Client: Here is my target, an AsnC family transcriptional regulator from Pseudomonadota: MDLDRIDVALLNALQRDCRQTVQQLADAVGLSATPCWKRVKLLEEAGVITGYTALVDRERVGLAQCVIAEINLNRHSEDVVAQFERAVAECEAIVSCYATTGAADYVVKVLVPDIRAYDQFLHSTAFKLPGVTHVRSSVVLRELKAQTRLPIAAPAASGTAPAAPLRGGGRTGTGRRAVASSRA

And here is my starting minibinder: GLSEEELADLLIEAMAANGVNTLVARRVMEAIENGEEVQYTPEELPAEVQAVVARYQAAVERRRRQ

Predicted structure:
Amino acid sequence: MDLDRIDVALLNALQRDCRQTVQQLADAVGLSATPCWKRVKLLEEAGVITGYTALVDRERVGLAQCVIAEINLNRHSEDVVAQFERAVAECEAIVSCYATTGAADYVVKVLVPDIRAYDQFLHSTAFKLPGVTHVRSSVVLRELKAQTRLPIAAPAASGTAPAAPLRGGGRTGTGRRAVASSRA
Amino acid sequence: GLSEEELADLLIEAMAANGVNTLVARRVMEAIENGEEVQYTPEELPAEVQAVVARYQAAVERRRRQ
Repeated sequence: MDLDRIDVALLNALQRDCRQTVQQLADAVGLSATPCWKRVKLLEEAGVITGYTALVDRERVGLAQCVIAEINLNRHSEDVVAQFERAVAECEAIVSCYATTGAADYVVKVLVPDIRAYDQFLHSTAFKLPGVTHVRSSVVLRELKAQTRLPIAAPAASGTAPAAPLRGGGRTGTGRRAVASSRA
Repeated sequence: GLSEEELADLLIEAMAANGVNTLVARRVMEAIENGEEVQYTPEELPAEVQAVVARYQAAVERRRRQ
């Protein structure tokens, strides 16, 4: 799916505040309410917008300990990798997992209440993950930037056609009475 | 009478005109289109909007029975 300038503006606006009114969102991107709504619906249906959720301060909910752990496996057979990745997916204390290049096979972010809980995670969970041979822990001292908002770049204005053909050619019902909705 | 599509558009416009936020609007529209119970508080959806919800729901229900 190709994103036009309006789509990018919608995504950026929704990433900042998805609780604004329908009219406020429409105004922010220069549309009337109905075409704005229909664009957002298309982005959802295409899987560009995957969901809406609350952001939670981990320290205020008692997850004060953040650790970045580098994990190595003793074998990279498809069976061991699949078992490891499935076990990671089921572990709630692991909030991120990346298969990376470099010395580590995986890098994970672990959130637990305190260092004792992390020690328990290591011995009761991490070392029991299939194939794990080494876990190198880096205790996070400060989270200087933990941003969920993606830096979506608008298409090049001079070289990119706007979504006008999509907007003008759509059978979304917006072309019929957009005038009636202008006072919303 | 208005078509189902026209009623959907009318509901979107009514929600916009009455300051309904985008999450509530999404929840309302999805519930109606899926034939589910619409969940909202009176503060989320003014009575004017609720009337349009009822009209759109009825249109969707008529289509599903056919």

Where do they meet?

Consultant: The site is a helical patch of the target that includes Val22, Thr34, Trp37, Lys38 and Glu44, bordered by loop residues Cys18 to Thr21 and Tyr52. The binder covers it with its first two helices and the loop between them. Every structure and every change in binding here is a prediction, not a measurement.

Client: Taking the starting design as the parent, what does R26Y do?

Consultant: It makes the binder far less likely to bind, by the model. Arg26, on helix 2, lies against the target's Trp37, forms a salt bridge with Glu44 and hydrogen bonds to Tyr52. The tyrosine mutant has no reliable placement, perhaps because a broad, rigid ring cannot fit where a flexible chain does.

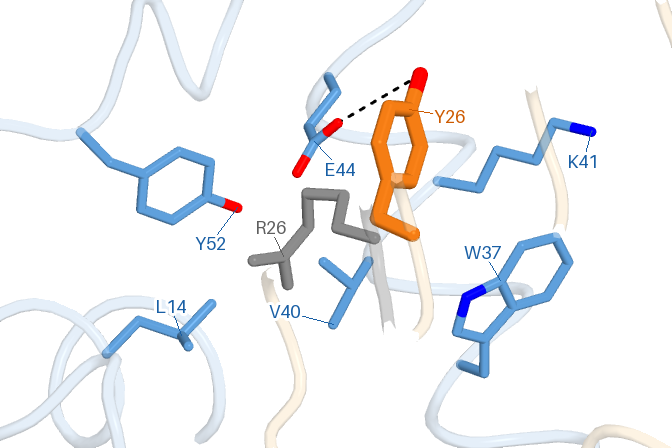
R26Y beside the target's Trp37, Glu44 and Tyr52, with the old side chain gray, the new one orange and target residues blue. Dashes in these pictures mark polar contacts in a single prediction; the text follows the consensus of the predictions, so the two can differ.

Client: And E5N/L23R?

Consultant: The model rates this mutant much less likely to bind and cannot settle on a pose. The binder's Glu5 only grazes the target's Lys38, while its Leu23 rests on Cys18 and Tyr52. Putting a charge in that nonpolar contact is a plausible cause, but the swaps come together.

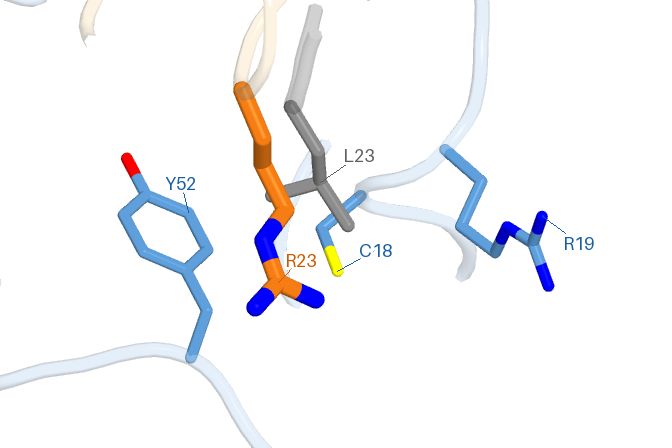
L23R with the target's Cys18, Arg19 and Tyr52.

Client: What about D9N, on helix 1?

Consultant: The predicted chance of binding is about unchanged. Asn9 still leans on the target's Thr34 and trades the salt bridge with Lys38 for a hydrogen bond, so the charge seems dispensable. The parent keeps Asp9.

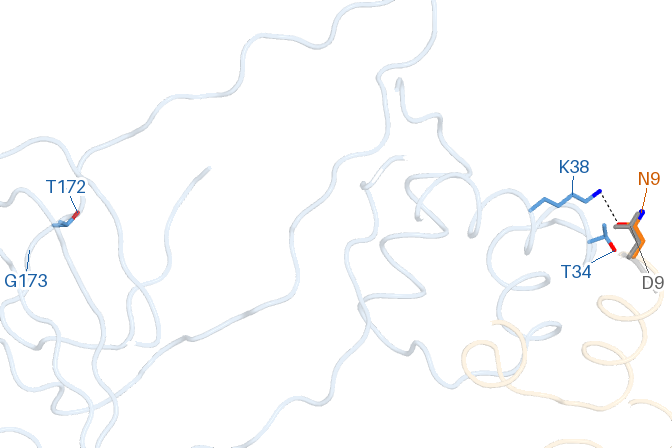
D9N with the target's Thr34 and Lys38.

Client: E6W/M29I?

Consultant: By the model, it is about as likely to bind as the parent, which stays. Binder position 6 has no lasting contact with the target as either residue, and Ile29 sits against the target's Trp37 as Met29 does.

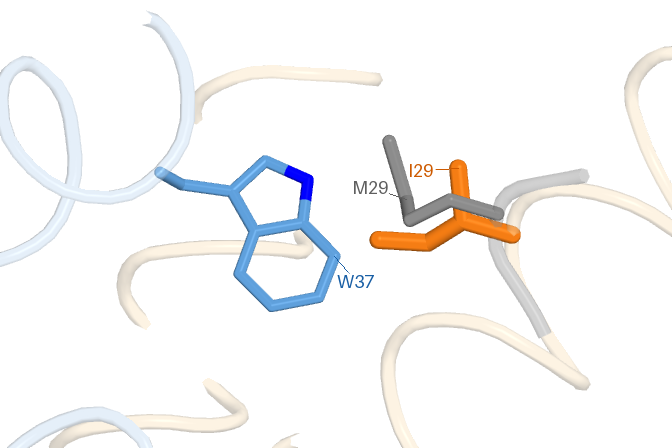
M29I with the target's Trp37.

Client: How does N21K/R26V fare?

Consultant: It is more likely to bind, by the model, and becomes the parent. Val26 keeps the contact with the target's Trp37 while giving up Glu44 and Tyr52. In the binder's loop, Lys21 touches the target's Thr21, whereas Asn21 touches Arg19. The binder's Thr22 also shifts, gaining a hydrogen bond to the backbone of Thr21 and leaving Cys18, Val22 and Leu25. A compact nonpolar group may suit the tryptophan, though this pair cannot assign the credit.

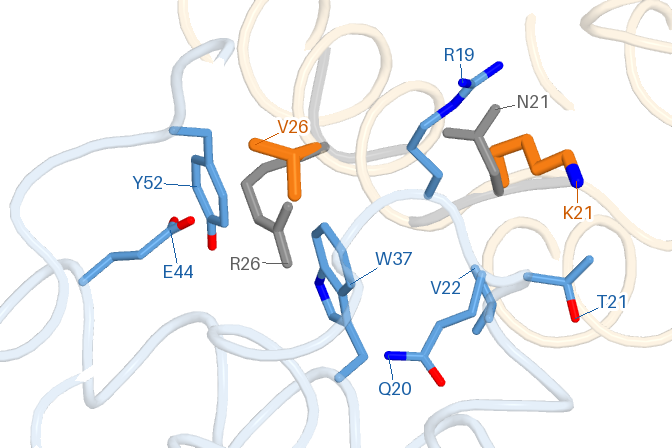
N21K/R26V with the target's Arg19, Thr21, Trp37, Glu44 and Tyr52.

Client: What happens with A16F?

Consultant: Binding becomes far less likely in the model, and no convincing pose emerges. Ala16, on helix 1, tucks against the target's Val22 and Gln23. There is probably room for a methyl group but not for a phenyl ring.

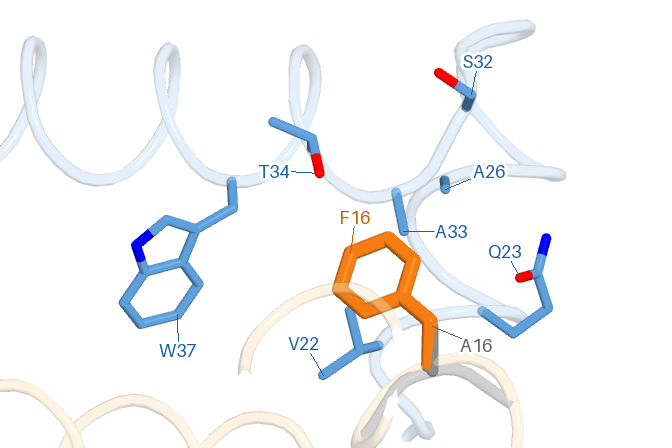
A16F laid onto the parent's pose, with the target's Val22, Gln23 and Ala33.

Client: And E13W?

Consultant: This mutant is predicted to be much less likely to bind. The binder's Glu13 hydrogen bonds to the target's Thr34, including its backbone, while Trp13 finds no stable contact. A carboxylate accepts hydrogen bonds well, a job tryptophan cannot take over.

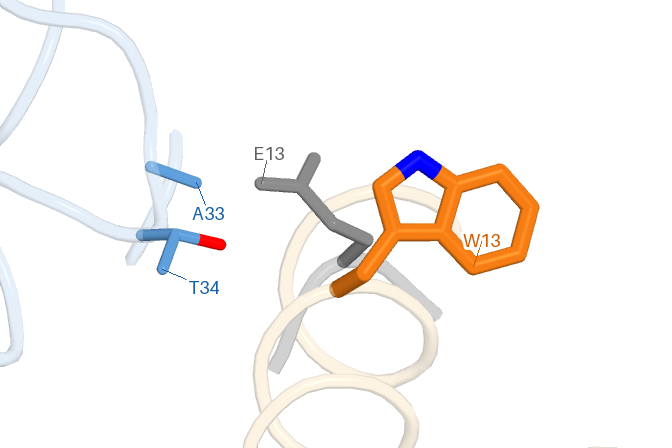
E13W with the target's Ala33 and Thr34.

Client: What about D9Q/V20A?

Consultant: The model finds it less likely to bind. Gln9 stays on the target's Thr34 but loses Lys38, and Ala20 preserves the loop's backbone hydrogen bond to the target's Val22. Either the missing lysine contact or the smaller loop side chain could be responsible.

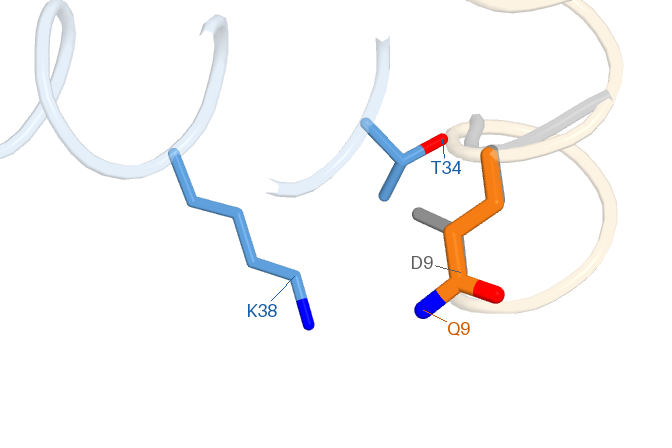
D9Q with the target's Thr34 and Lys38.

Client: Suppose I make M29I alone.

Consultant: You get a mutant that is more likely to bind, by the model, and it is the new parent. Ile29 still lies on the target's Trp37, while the binder's Ile12 moves from Ala33 onto Val22 and Thr34. The stiffer, branched side chain may seat the helices better. The earlier neutral result involves E6W and a different parent, so context may matter.

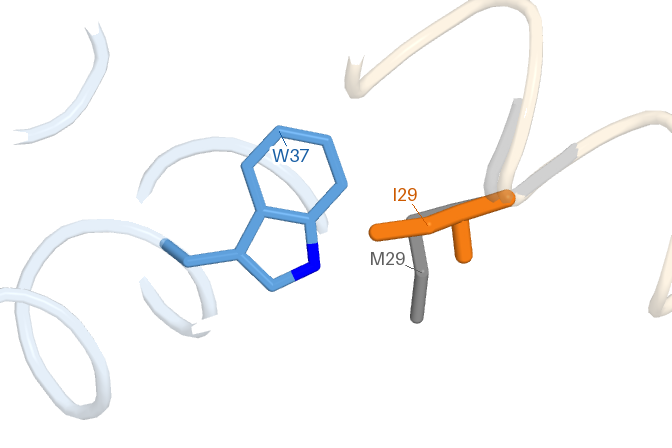
M29I against the target's Trp37.

Client: Then I29Q?

Consultant: Predicted binding becomes less likely. Gln29 hydrogen bonds to the target's Trp37 instead of packing against it. The binder's Thr22 picks up Trp37, and its Ile12 slips from Val22 back to Ala33. Nonpolar cover for the ring seems worth more here than a hydrogen bond.

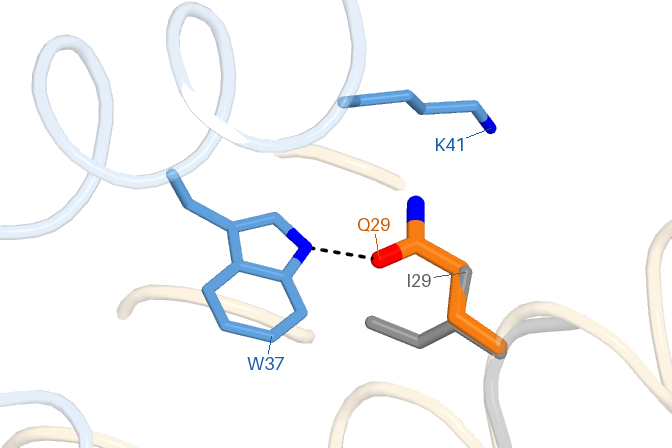
I29Q with the target's Trp37 and Lys41, the parent laid onto the mutant's pose.

Client: What does V26R do, putting the arginine back?

Consultant: It leaves the binder less likely to bind, by the model. Arg26 touches the target's Trp37 and restores the salt bridge with Glu44, but the binder's Ile12 again trades Val22 for Ala33. This isolates position 26: valine is favored in this parent, perhaps because its small size allows a better overall fit.

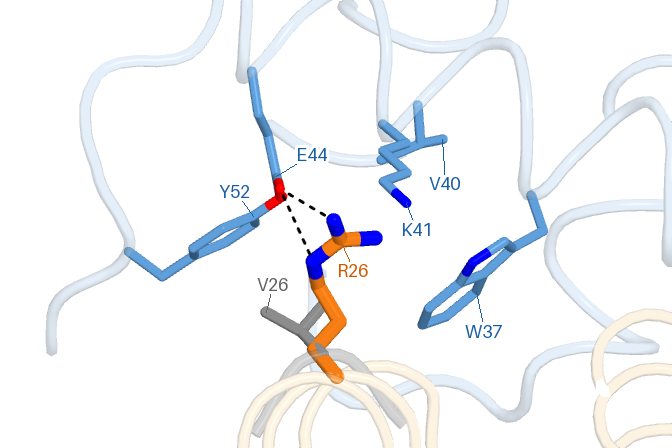
V26R with the target's Trp37, Glu44 and Tyr52.

Client: L23V/A25L?

Consultant: The modelled likelihood of binding drops sharply. The binder's Val23 keeps the target's Cys18 but no longer reaches Tyr52. Leucine at binder position 25 adds Val22 to the alanine's contact with Trp37, while Ile12 loses Val22 and the binder's Glu30 approaches the like-charged Glu44. The leucine may wedge the helices out of place, although the shorter Val23 could matter too.

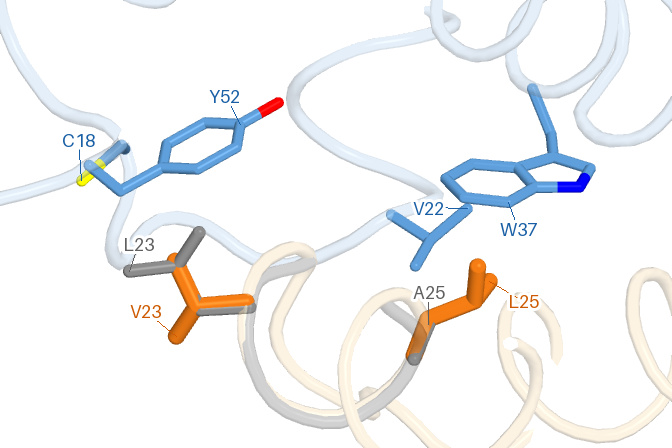
L23V/A25L with the target's Cys18, Val22, Trp37 and Tyr52.

Client: And D9P?

Consultant: Less likely to bind, the model says. Pro9 loses the salt bridge to the target's Lys38 and only brushes Thr34, and the binder's Ile12 leaves Val22 and Thr34 for Ala33. Proline lacks the backbone NH that a helix uses, so it may distort helix 1.

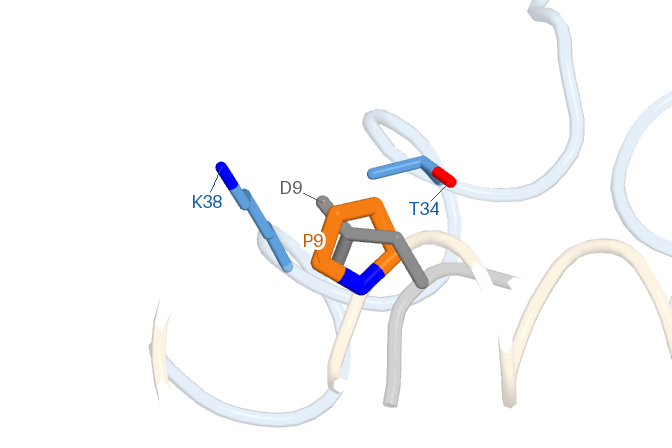
D9P with the target's Thr34 and Lys38.

Client: How about E13W/A16N?

Consultant: By the model, this mutant is far less likely to bind, with no dependable pose. It removes Glu13's hydrogen bond to the target's Thr34 and puts a larger, polar group where Ala16 meets Val22 and Gln23. E13W is damaging alone, so the pair says little about the asparagine.

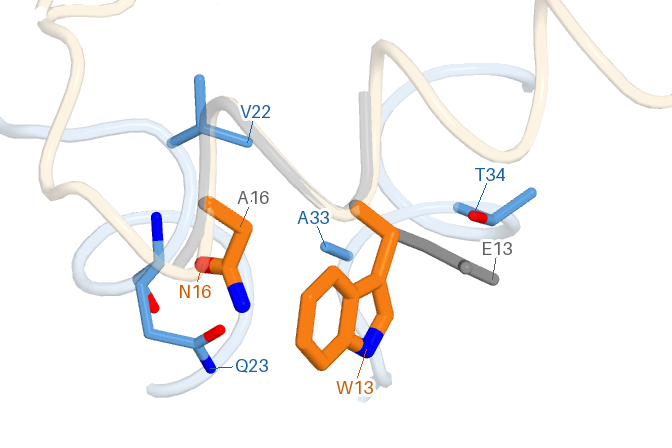
E13W/A16N laid onto the parent's pose, with the target's Val22, Gln23, Ala33 and Thr34.

Client: D9W/I12L?

Consultant: The prediction makes binding much less likely, and the binder's position is uncertain. In the parent, Asp9 meets the target's Thr34 and Lys38, and Ile12 nestles among Val22, Thr34 and Trp37. Tryptophan's bulk or leucine's different branching could each upset that fit.

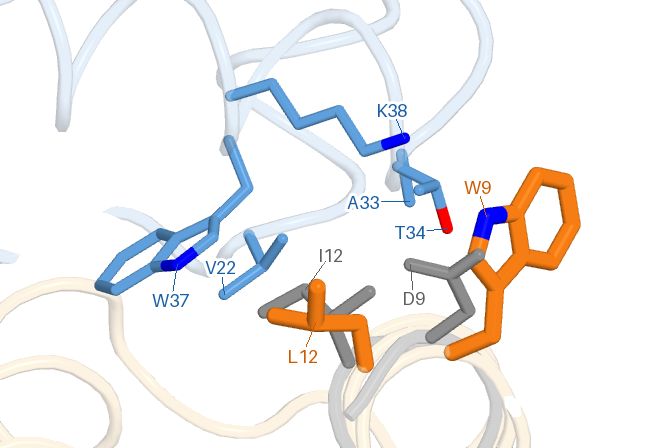
D9W/I12L with the target's Val22, Thr34, Trp37 and Lys38.

Client: What does T22F give?

Consultant: A mutant more likely to bind, by the model, which takes over as the parent. The binder's Thr22, on helix 2, hydrogen bonds to the target's backbone at Gln20 and Thr21. Phe22 keeps the backbone-to-backbone bond with Gln20 and sets its ring among Leu14, Leu25, Trp37, Val40 and Tyr52. It appears to fill a hydrophobic pocket that threonine leaves open. The binder's Glu5 also gains a salt bridge with Lys38.

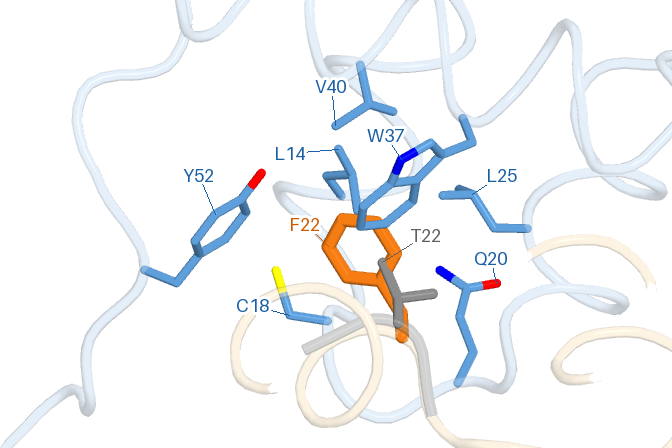
T22F with the target's Leu14, Gln20, Leu25, Trp37, Val40 and Tyr52.

Client: And F22I/A25I?

Consultant: That pair is predicted to be less likely to bind. The binder's Ile22 keeps the Gln20 bond and touches the target's Thr21, Val22 and Leu25, but misses the rest of the pocket. Ile25 adds a contact with Val22, while the binder's Ile12 and Ala16 lose it, and Ala16 loses Gln23 too. An emptier pocket and crowding of helix 1 could both contribute.

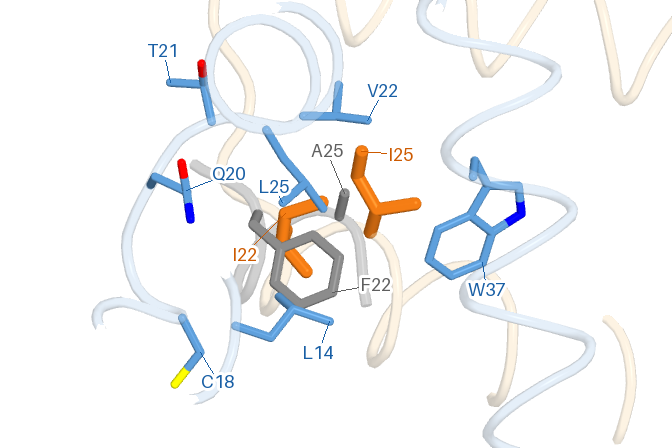
F22I/A25I with the target's Leu14, Thr21, Val22, Leu25 and Trp37.

Client: What about D9A?

Consultant: It is neither more nor less likely to bind to any clear degree, by the model, so Asp9 stays. Ala9 loses the salt bridge to the target's Lys38 and hardly reaches Thr34. Those contacts seem optional in this parent, possibly because the binder's Glu5 also pairs with Lys38.

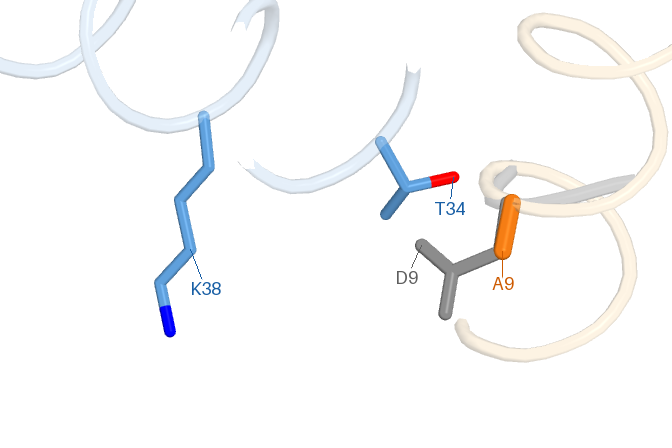
D9A with the target's Thr34 and Lys38.

Client: Which design comes out best overall?

Consultant: The one carrying N21K/T22F/R26V/M29I. The model finds it far more likely to bind than the start and is confident in its interface. Its sequence is: GLSEEELADLLIEAMAANGVKFLVAVRVIEAIENGEEVQYTPEELPAEVQAVVARYQAAVERRRRQ

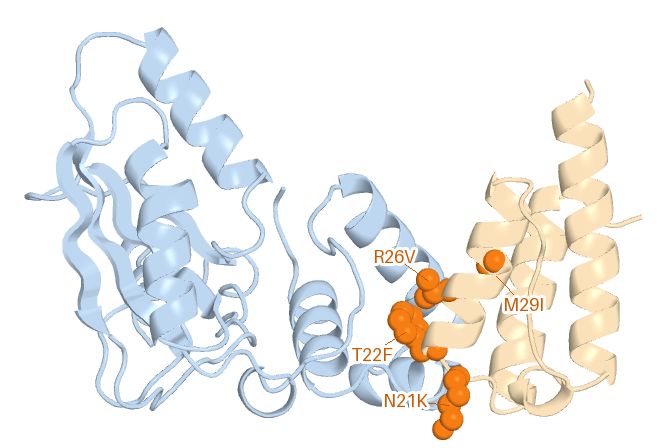
The final complex, with the target pale blue, the binder pale orange and side chains that differ from the start as orange spheres.

Client: So what does this target want from a binder?

Consultant: The predictions favor well-fitted nonpolar packing around the target's Trp37. On the binder, that means phenylalanine at 22 for the pocket, compact valine at 26 and isoleucine at 29, with Ile12 reaching the target's Val22 and Thr34. They favor keeping Glu13 to hydrogen bond with Thr34, and little bulk at 16. Leu23 and a small residue at 25 also look worth keeping, though that evidence comes from paired swaps, and Lys21's own contribution is unknown. Backbone hydrogen bonds from binder positions 20 and 22 to the target's Val22 and Gln20 persist in the best design.

Salt bridges seem to count for less: position 9 tolerates asparagine or alanine, and position 26 does better without its bridge to Glu44. The predictions argue against proline at 9, tryptophan at 13, phenylalanine at 16, tyrosine at 26 and glutamine at 29.